# Editing a nanobody against a hemerythrin protein

The target is a hemerythrin HHE cation binding region protein from Neptuniibacter, possibly a single domain of it.

Target sequence: MKRVEALIPLSKDHHKALVTAKRIADLQAQAEQEIGEYWDAKREVIRDELLPHFSSEEHALGPLLTQDGDQYHQRLLDEHQMLLGLLAEKGSNNAFKFSELLKQHVRFEERELFPWLEANYSAEILERAMPEDYKA

The site is mostly helical and rich in charged residues. The binder is a nanobody, with three binding loops (CDR1 to CDR3) on a framework.

Starting binder: QVQLQESGGGLVQAGGSLRLSCAASGSIRRVYDMDWDRQAPGKQRELVATISRNGRAGYADSVKGRFTISRDNAKNTVYLQMNSLKPEDTAVYYCNAEAVGDSGIIEEYWGQGTQVTVSS

The two are predicted to dock like this:
């Protein structure tokens, strides 16, 4: 299955996010101090990468998530806020919660949200909705 | 196949400086985050610094203000400038990169490490 062109840049961001989630999950065998140092160094870098991504989804795609899409819109907003909340806090426990939620969130967008958008809107409408900095 | 090669380690007195380099080579399509980790004798490996493809850097609290990570995307190379070195900075320093090689997927690659020894 081929992703609609307008959504490909978001899917590339998601691919990187899944790698991030896996790296954090792989720390489970490490001492809590190492996990904490990883999280303390990485969390603000991760936040700075995700904020433009979340903003684009909320402002560009959110208005398209009406009627049947309302529940997707609510889940998008809720999970973005939960992820940002976890990134705001130090601690190894927050790192693992973030990893699991990020993985689940990317899967929600790739397996439910994006297919719904692709089924309900033309590629032209999706292209027009996306911000200029996300257009190839 | 992607390979990482560290250089720049050595023996230095406390208060001194060293600059580490790590170059990625081989069949590379794209390099994402590049990190420096370290492992002191008898301790677990820990992240020291990270830098994203767009140059955003993060640091462990123990090195903030003393170490600076940077990268040259054209050379697929990451650097660690280590100033005001302390004996507790003594460790093997490892380079790590997230990169896409021949497989077409993002994978994690590690260097073999370079020894940094800080004498008191």
């Amino acid at each position: 299955m081929k992703r609609v062109e307008a959504l490909i840049p978001l899917s590339k961001d998601h691919h990187k996010a899944l790698v991030t989630a896996k790296r954090i999950a792989d720390l489970q065998a490490q001492a809590e101090q190492e996990i904490g140092e990883y999280w303390d160094a990485k969390r603000e870098v991760i936040r700075d990468e995700l904020l433009p991504h979340f903003s684009s989804e909320e402002h560009a795609l959110g208005p398209l998530l009406t009627q049947d899409g309302d529940q997707y819109h609510q889940r998008l907003l809720d999970e973005h806020q939960m992820l940002l909340g976890l990134l705001a806090e130090k601690g190894s426990n927050n790192a693992f919660k973030f990893s699991e939620l990020l993985k689940q969130h990317v899967r929600f967008e790739e397996r439910e949200l994006f297919p719904w958008l692709e089924a309900n809107y033309s590629a032209e409408i999706l292209e027009r909705a996306m911000p200029e900095d996300y257009k190839a | 196949q992607v390979q990482l090669q560290e250089s720049g380690g050595g023996l230095v007195q406390a208060g001194g400086s060293l600059r580490l380099s790590c170059a990625a080579s081989g069949s590379i399509r794209r390099v994402y985050d590049m990190d420096w980790d370290r492992q002191a004798p008898g301790k677990q490996r820990e992240l020291v610094a990270t830098i994203s493809r767009n140059g955003r850097a993060g640091y462990a609290d123990s090195v903030k203000g003393r170490f600076t990570i940077s990268r040259d995307n054209a050379k697929n190379t990451v650097y660690l400038q280590m100033n005001s070195l302390k004996p507790e900075d003594t460790a093997v320093y490892y380079c790590n990169a997230e990169a896409v090689g021949d497989s077409g997927i993002i994978e994690e690659y590690w260097g073999q490490g370079t020894q940094v020894t800080v004498s008191s």

Numbering runs sequentially along each chain, without an antibody scheme. Every structure and outcome here is computed, and none has been tested experimentally. Each candidate edits the parent, meaning the best binder so far.

## 1. Binder Thr50 and Gly58

With threonine 50 to valine and glycine 58 to proline, both in CDR2, predicted affinity sinks far below the parent's. Thr50 hydrogen-bonds to target Lys42, while Gly58 grazes target Ala41 and Val45. The candidate has no reliable pose. Valine lacks the hydroxyl and proline constrains the backbone, so either could be responsible.

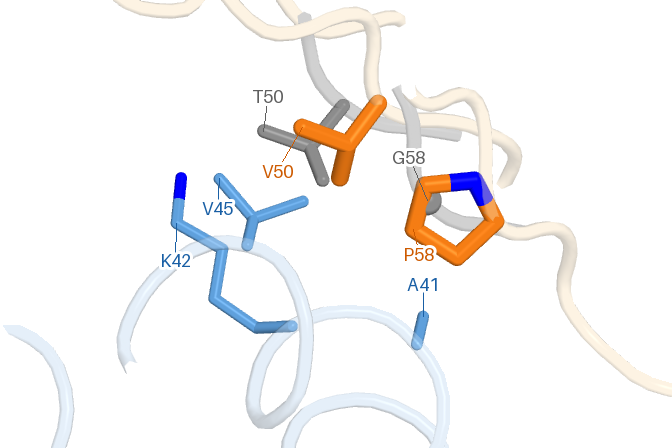
Threonine 50 to valine and glycine 58 to proline near target Ala41, Lys42 and Val45, with old side chains gray, new ones orange and target residues blue. The close-ups each come from a single predicted structure, whose polar contacts are dashed; the text counts only contacts that most of the models share.

## 2. Binder Ser103

The bottom line on serine 103 to aspartate is much poorer predicted binding. The model cannot place this candidate confidently. Ser103, in CDR3, has no steady target contact to lose, so contacts do not explain the drop.

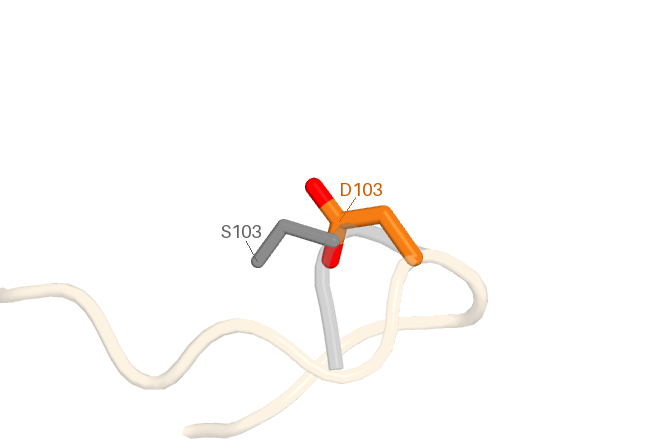
Serine 103 to aspartate on the parent's pose, with no target residue close enough to draw.

## 3. Binder Glu98

For glutamate 98 to lysine, the predicted verdict is strongly unfavorable. This CDR3 glutamate forms salt bridges with target Lys16 and Arg23 and rests against Val19. Lysine probably turns attraction into repulsion, and no dependable pose emerges.

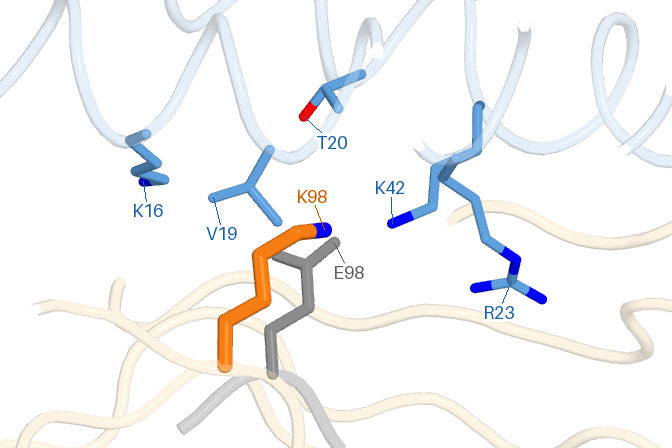
Glutamate 98 to lysine near target Lys16, Val19 and Arg23.

## 4. Binder Tyr32 and Asp33

In this model, tyrosine 32 to tryptophan with aspartate 33 to asparagine leaves the binder worse at binding. In CDR1, tryptophan keeps tyrosine's packing against target Lys16. Asparagine hydrogen-bonds to target Glu49, relieving a like-charge encounter, but gives up aspartate's salt bridges to Lys16 and Lys42. That trade may be costly, though neither edit is tested alone.

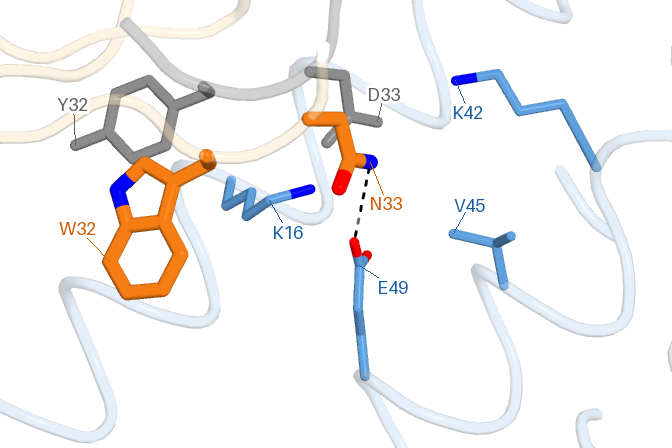
Tyrosine 32 to tryptophan and aspartate 33 to asparagine near target Lys16, Lys42 and Glu49.

## 5. Binder Tyr32

Edited from tyrosine 32 to phenylalanine, the binder is expected to bind less strongly. Tyr32 lies against target Lys16, whereas the candidate's pose is uncertain. Only the hydroxyl is removed, suggesting that it matters, although the contacts show no partner for it.

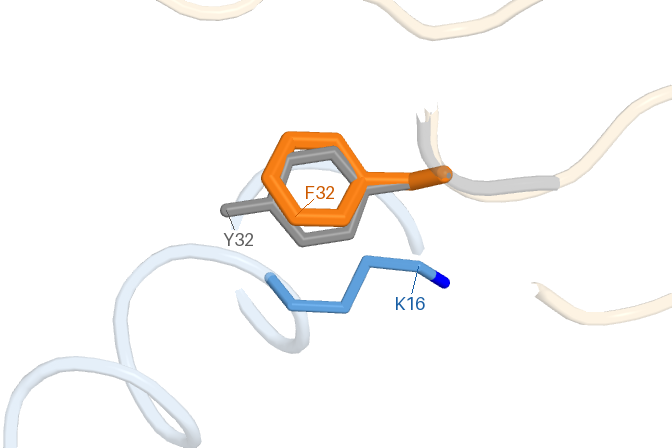
Tyrosine 32 to phenylalanine on the parent's pose, beside target Lys16.

## 6. Binder Ile106

The predicted verdict on isoleucine 106 to tyrosine is sharply worsened binding. Ile106, in CDR3, nestles against target His15, Lys16 and Val19. A large ring may not fit there, and the model finds no convincing pose.

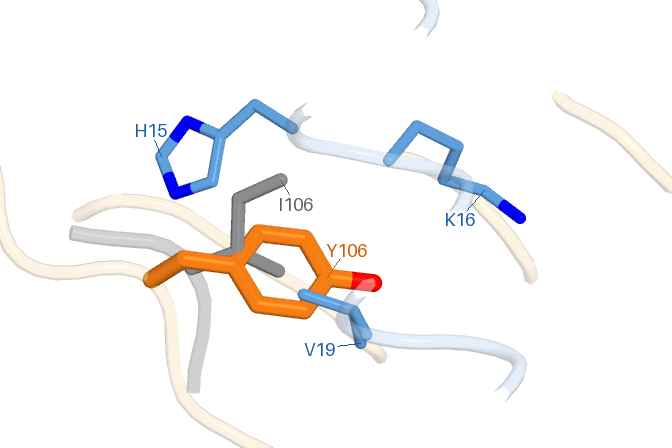
Isoleucine 106 to tyrosine on the parent's pose, near target His15, Lys16 and Val19.

## 7. Binder Asn96

With asparagine 96 to arginine in CDR3, predicted affinity rises above the parent's. A hydrogen bond to target Arg23 gives way to a close approach of like charges. Binder Asp37 gains a salt bridge to Arg23, while binder Glu98 loses its own. That swap also occurs in candidate 4, so the contacts do not readily explain the gain. This candidate becomes the parent.

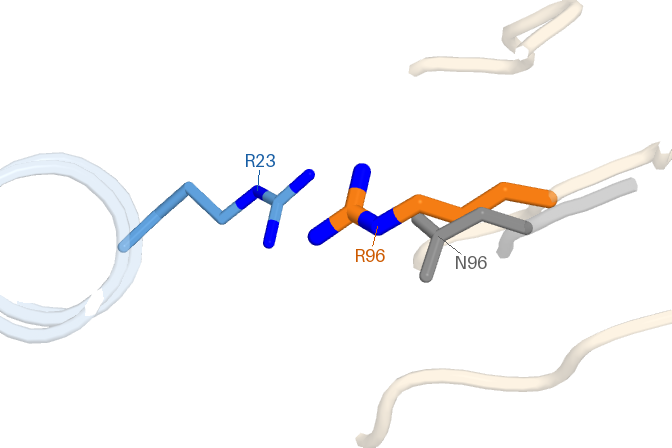
Asparagine 96 to arginine beside target Arg23.

## 8. Binder Asp35 and Ile106

Aspartate 35 to lysine with isoleucine 106 to valine comes down to much poorer predicted binding, without a trustworthy pose. Asp35, in CDR1, pairs with target Lys42, which lysine would repel. Valine offers less surface to target His15, Lys16 and Val19. The two effects cannot be separated.

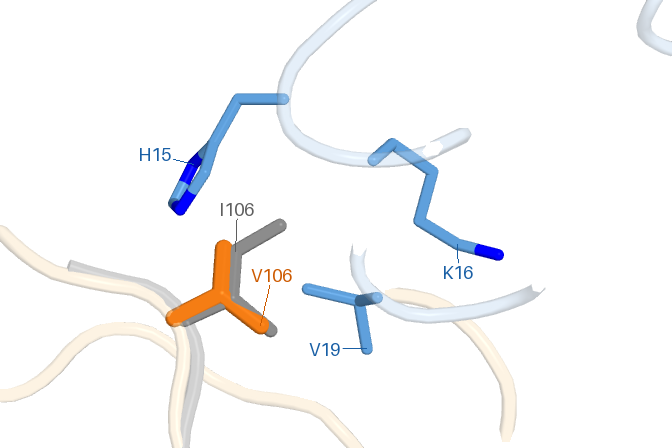
Isoleucine 106 to valine on the parent's pose, near target His15, Lys16 and Val19.

## 9. Binder Glu98

Looking at glutamate 98 to lysine in this parent, the computed verdict is strongly unfavorable. Glu98 now bridges only to target Lys16, yet reversing its charge still leaves the pose unresolved. Repulsion remains the likely cause.

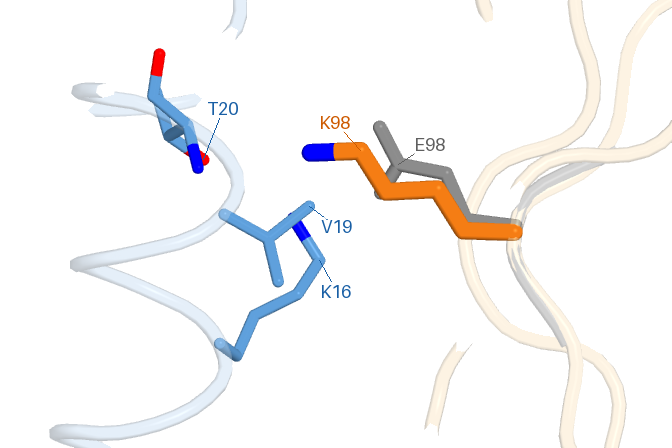
Glutamate 98 to lysine on the parent's pose, near target Lys16, Val19 and Thr20.

## 10. Binder Asp35

In this model, aspartate 35 to tyrosine appears to leave the binder far worse at binding. No reliable pose is found. Tyrosine is bulkier and cannot form the salt bridge to target Lys42, which suggests this position needs a small acid.

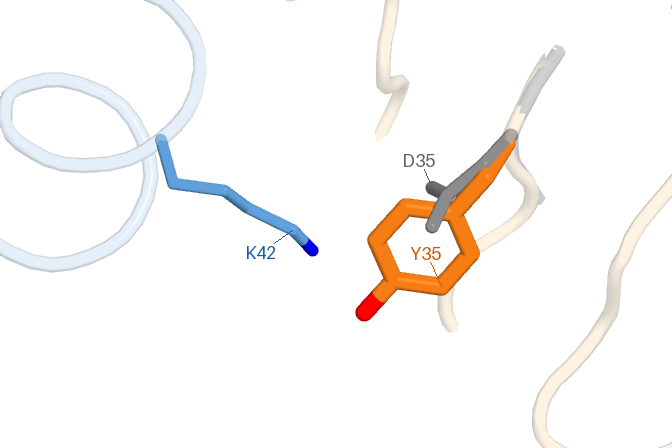
Aspartate 35 to tyrosine on the parent's pose, beside target Lys42.

## 11. Binder Val100

Given valine 100 to glutamate, the binder is expected to bind more strongly. This CDR3 valine makes no lasting contact, whereas glutamate reaches target Lys12 in a salt bridge, a plausible source of the gain. Elsewhere, binder Arg56 gains a bridge to target Glu44, and binder Asp61 loses one to target Lys90. The edit is carried forward.

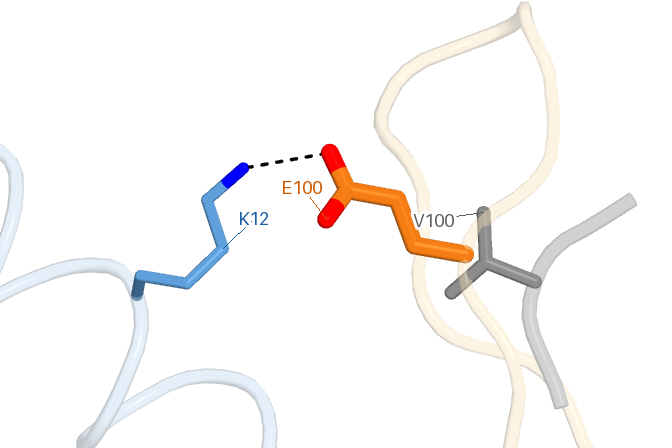
Valine 100 to glutamate beside target Lys12.

## 12. Binder Glu100

The computed verdict on glutamate 100 to phenylalanine is greatly worsened binding. The bridge to target Lys12 disappears, and the ring, like the earlier valine, finds no steady partner. Charge seems more useful here than hydrophobic surface.

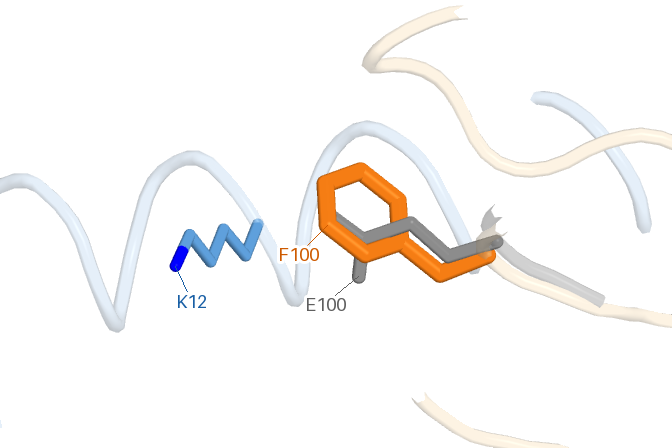
Glutamate 100 to phenylalanine near target Lys12.

## 13. Binder Ser52 and Gly104

With serine 52 to threonine and glycine 104 to alanine, predicted affinity falls far below the parent's. In CDR2, serine only brushes target Val45 and Glu49, while threonine packs against Glu49. Position 104, in CDR3, has no steady contact either way. The contacts leave this loss unexplained, though either added methyl group might disturb its loop.

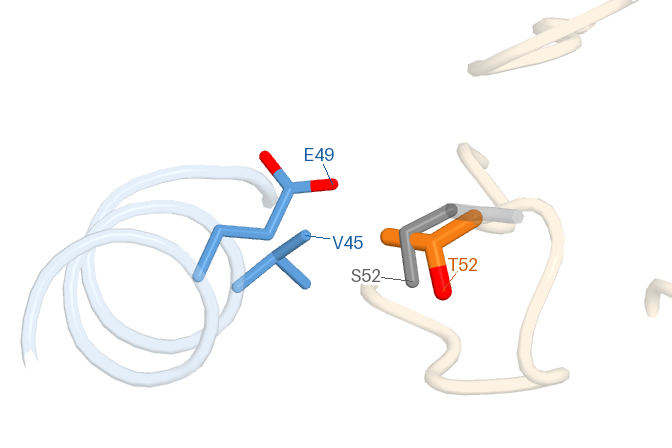
Serine 52 to threonine near target Val45 and Glu49.

## 14. Binder Asp35 and Ile106

The bottom line on aspartate 35 to arginine with isoleucine 106 to alanine is far poorer predicted binding, with no settled pose. In this parent Asp35 pairs with target Arg23, which arginine would repel. Alanine would remove most of the packing against target His15, Lys16 and Val19. Either could account for the loss.

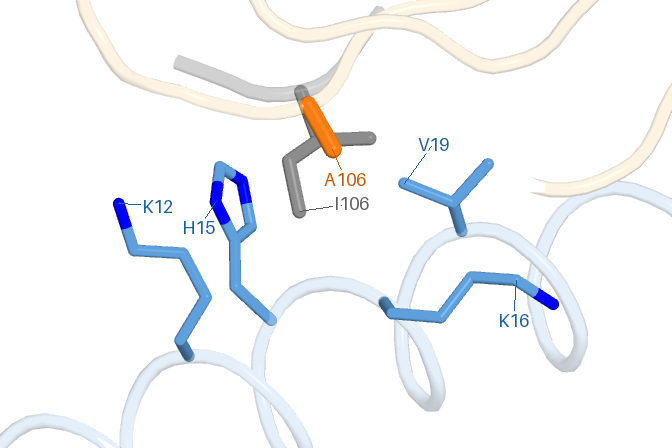
Isoleucine 106 to alanine on the parent's pose, near target Lys12, His15, Lys16 and Val19.

## 15. Binder Asn54 and Glu98

For asparagine 54 to arginine with glutamate 98 to proline, the predicted verdict is favorable. In CDR2, the previously unengaged position 54 now bridges to target Asp48 and packs against Pro52. Binder Ser52 also gains a hydrogen bond to Asp48, while binder Arg56 loses its bridge there.

Pro98 gives up the salt bridge to target Lys16 but packs against Lys16 and Val19. An acid is therefore dispensable in this combination, and lysine's trouble at 98 probably lies in its positive charge. Neither edit can take sole credit, and both are carried forward.

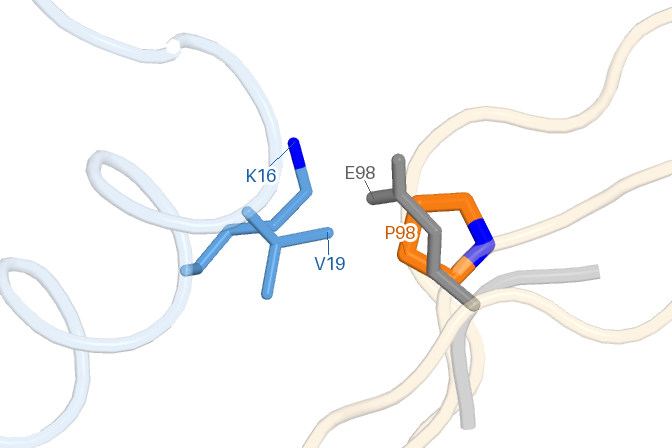
Glutamate 98 to proline near target Lys16 and Val19.

## 16. Binder Arg96

In this model, arginine 96 to glutamine leaves binding about the same. Arginine packs against target Arg23 but sits near the like charges of Arg23 and Lys42, whereas glutamine hydrogen-bonds to Arg23. Positive charge seems unnecessary here, and length beyond asparagine's may be what matters. The parent keeps Arg96.

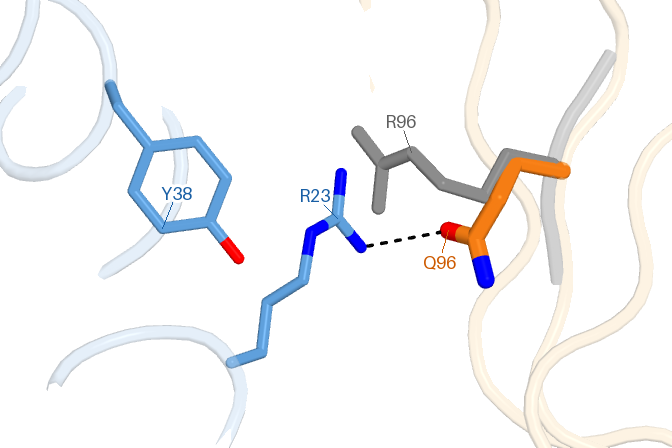
Arginine 96 to glutamine near target Arg23 and Tyr38.

## 17. Binder Arg56 and Ser103

With arginine 56 to lysine and serine 103 to aspartate, the binder is expected to bind about as strongly. In CDR2, lysine preserves the bridge to target Glu44 and the packing against Glu44, Val45 and Asp48. Asp103, like serine, makes no steady contact, so its cost in candidate 2 apparently depends on context. The parent stays.

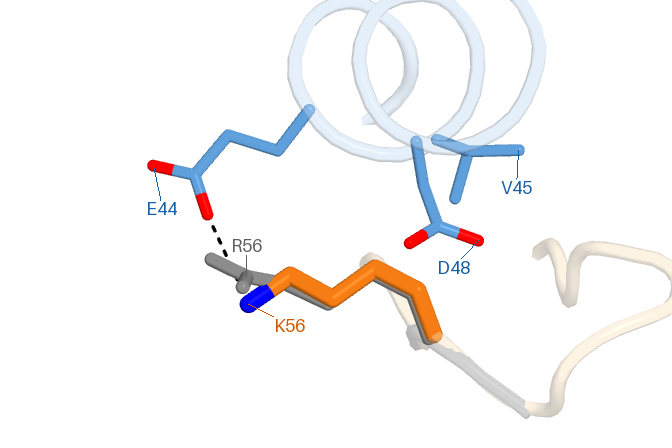
Arginine 56 to lysine near target Glu44, Val45 and Asp48.

## 18. Binder Ser52 and Ile106

The predicted verdict on serine 52 to arginine with isoleucine 106 to threonine is much weaker binding, and the pose is uncertain. Ser52 hydrogen-bonds to target Asp48, where arginine may be too large. Threonine is smaller and more polar than Ile106, which now lies against target Lys12, His15 and Lys16. Neither edit is isolated.

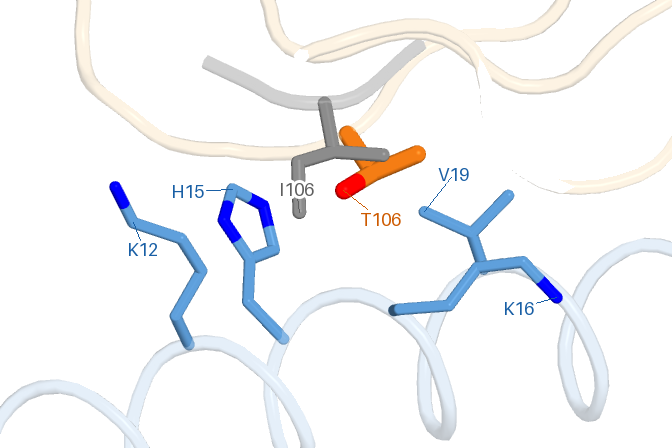
Isoleucine 106 to threonine on the parent's pose, near target Lys12, His15, Lys16 and Val19.

## What this target wants

The best design is candidate 15, carrying asparagine 54 to arginine, asparagine 96 to arginine, glutamate 98 to proline and valine 100 to glutamate. Its predicted binding is far better than the starting binder's, with a confidently modelled interface.

Final binder: QVQLQESGGGLVQAGGSLRLSCAASGSIRRVYDMDWDRQAPGKQRELVATISRRGRAGYADSVKGRFTISRDNAKNTVYLQMNSLKPEDTAVYYCRAPAEGDSGIIEEYWGQGTQVTVSS

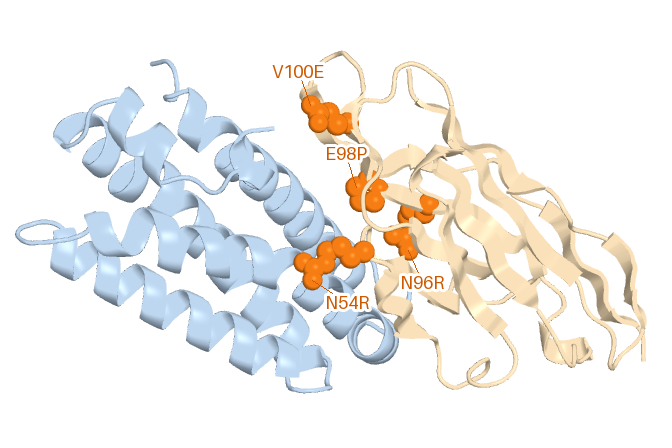
The final complex, with the target pale blue, the binder pale orange and side chains that differ from the start as orange spheres.

The predictions favor matching charge patch by patch. Binder Asp33, Asp35 and Glu100 meet the target's Lys12, Lys16 and Lys42. Binder Arg54 meets target Asp48, and arginine or lysine at 56 meets Glu44.

Around these pairs, they favor binder Tyr32, Pro98 and Ile106 packed against the target helix bearing Lys16, small hydroxyl side chains at 50 and 52, and arginine or glutamine at 96 beside target Arg23. Much of the evidence for 33, 50, 52, 54, 56 and Pro98 comes from paired edits.

The predictions argue against lysine at 98, hydrophobic residues at 100 and replacing Tyr32. Every candidate that replaces Asp35, Ser52 or Ile106 also fares much worse, although only tyrosine at 35 and at 106 is tested alone.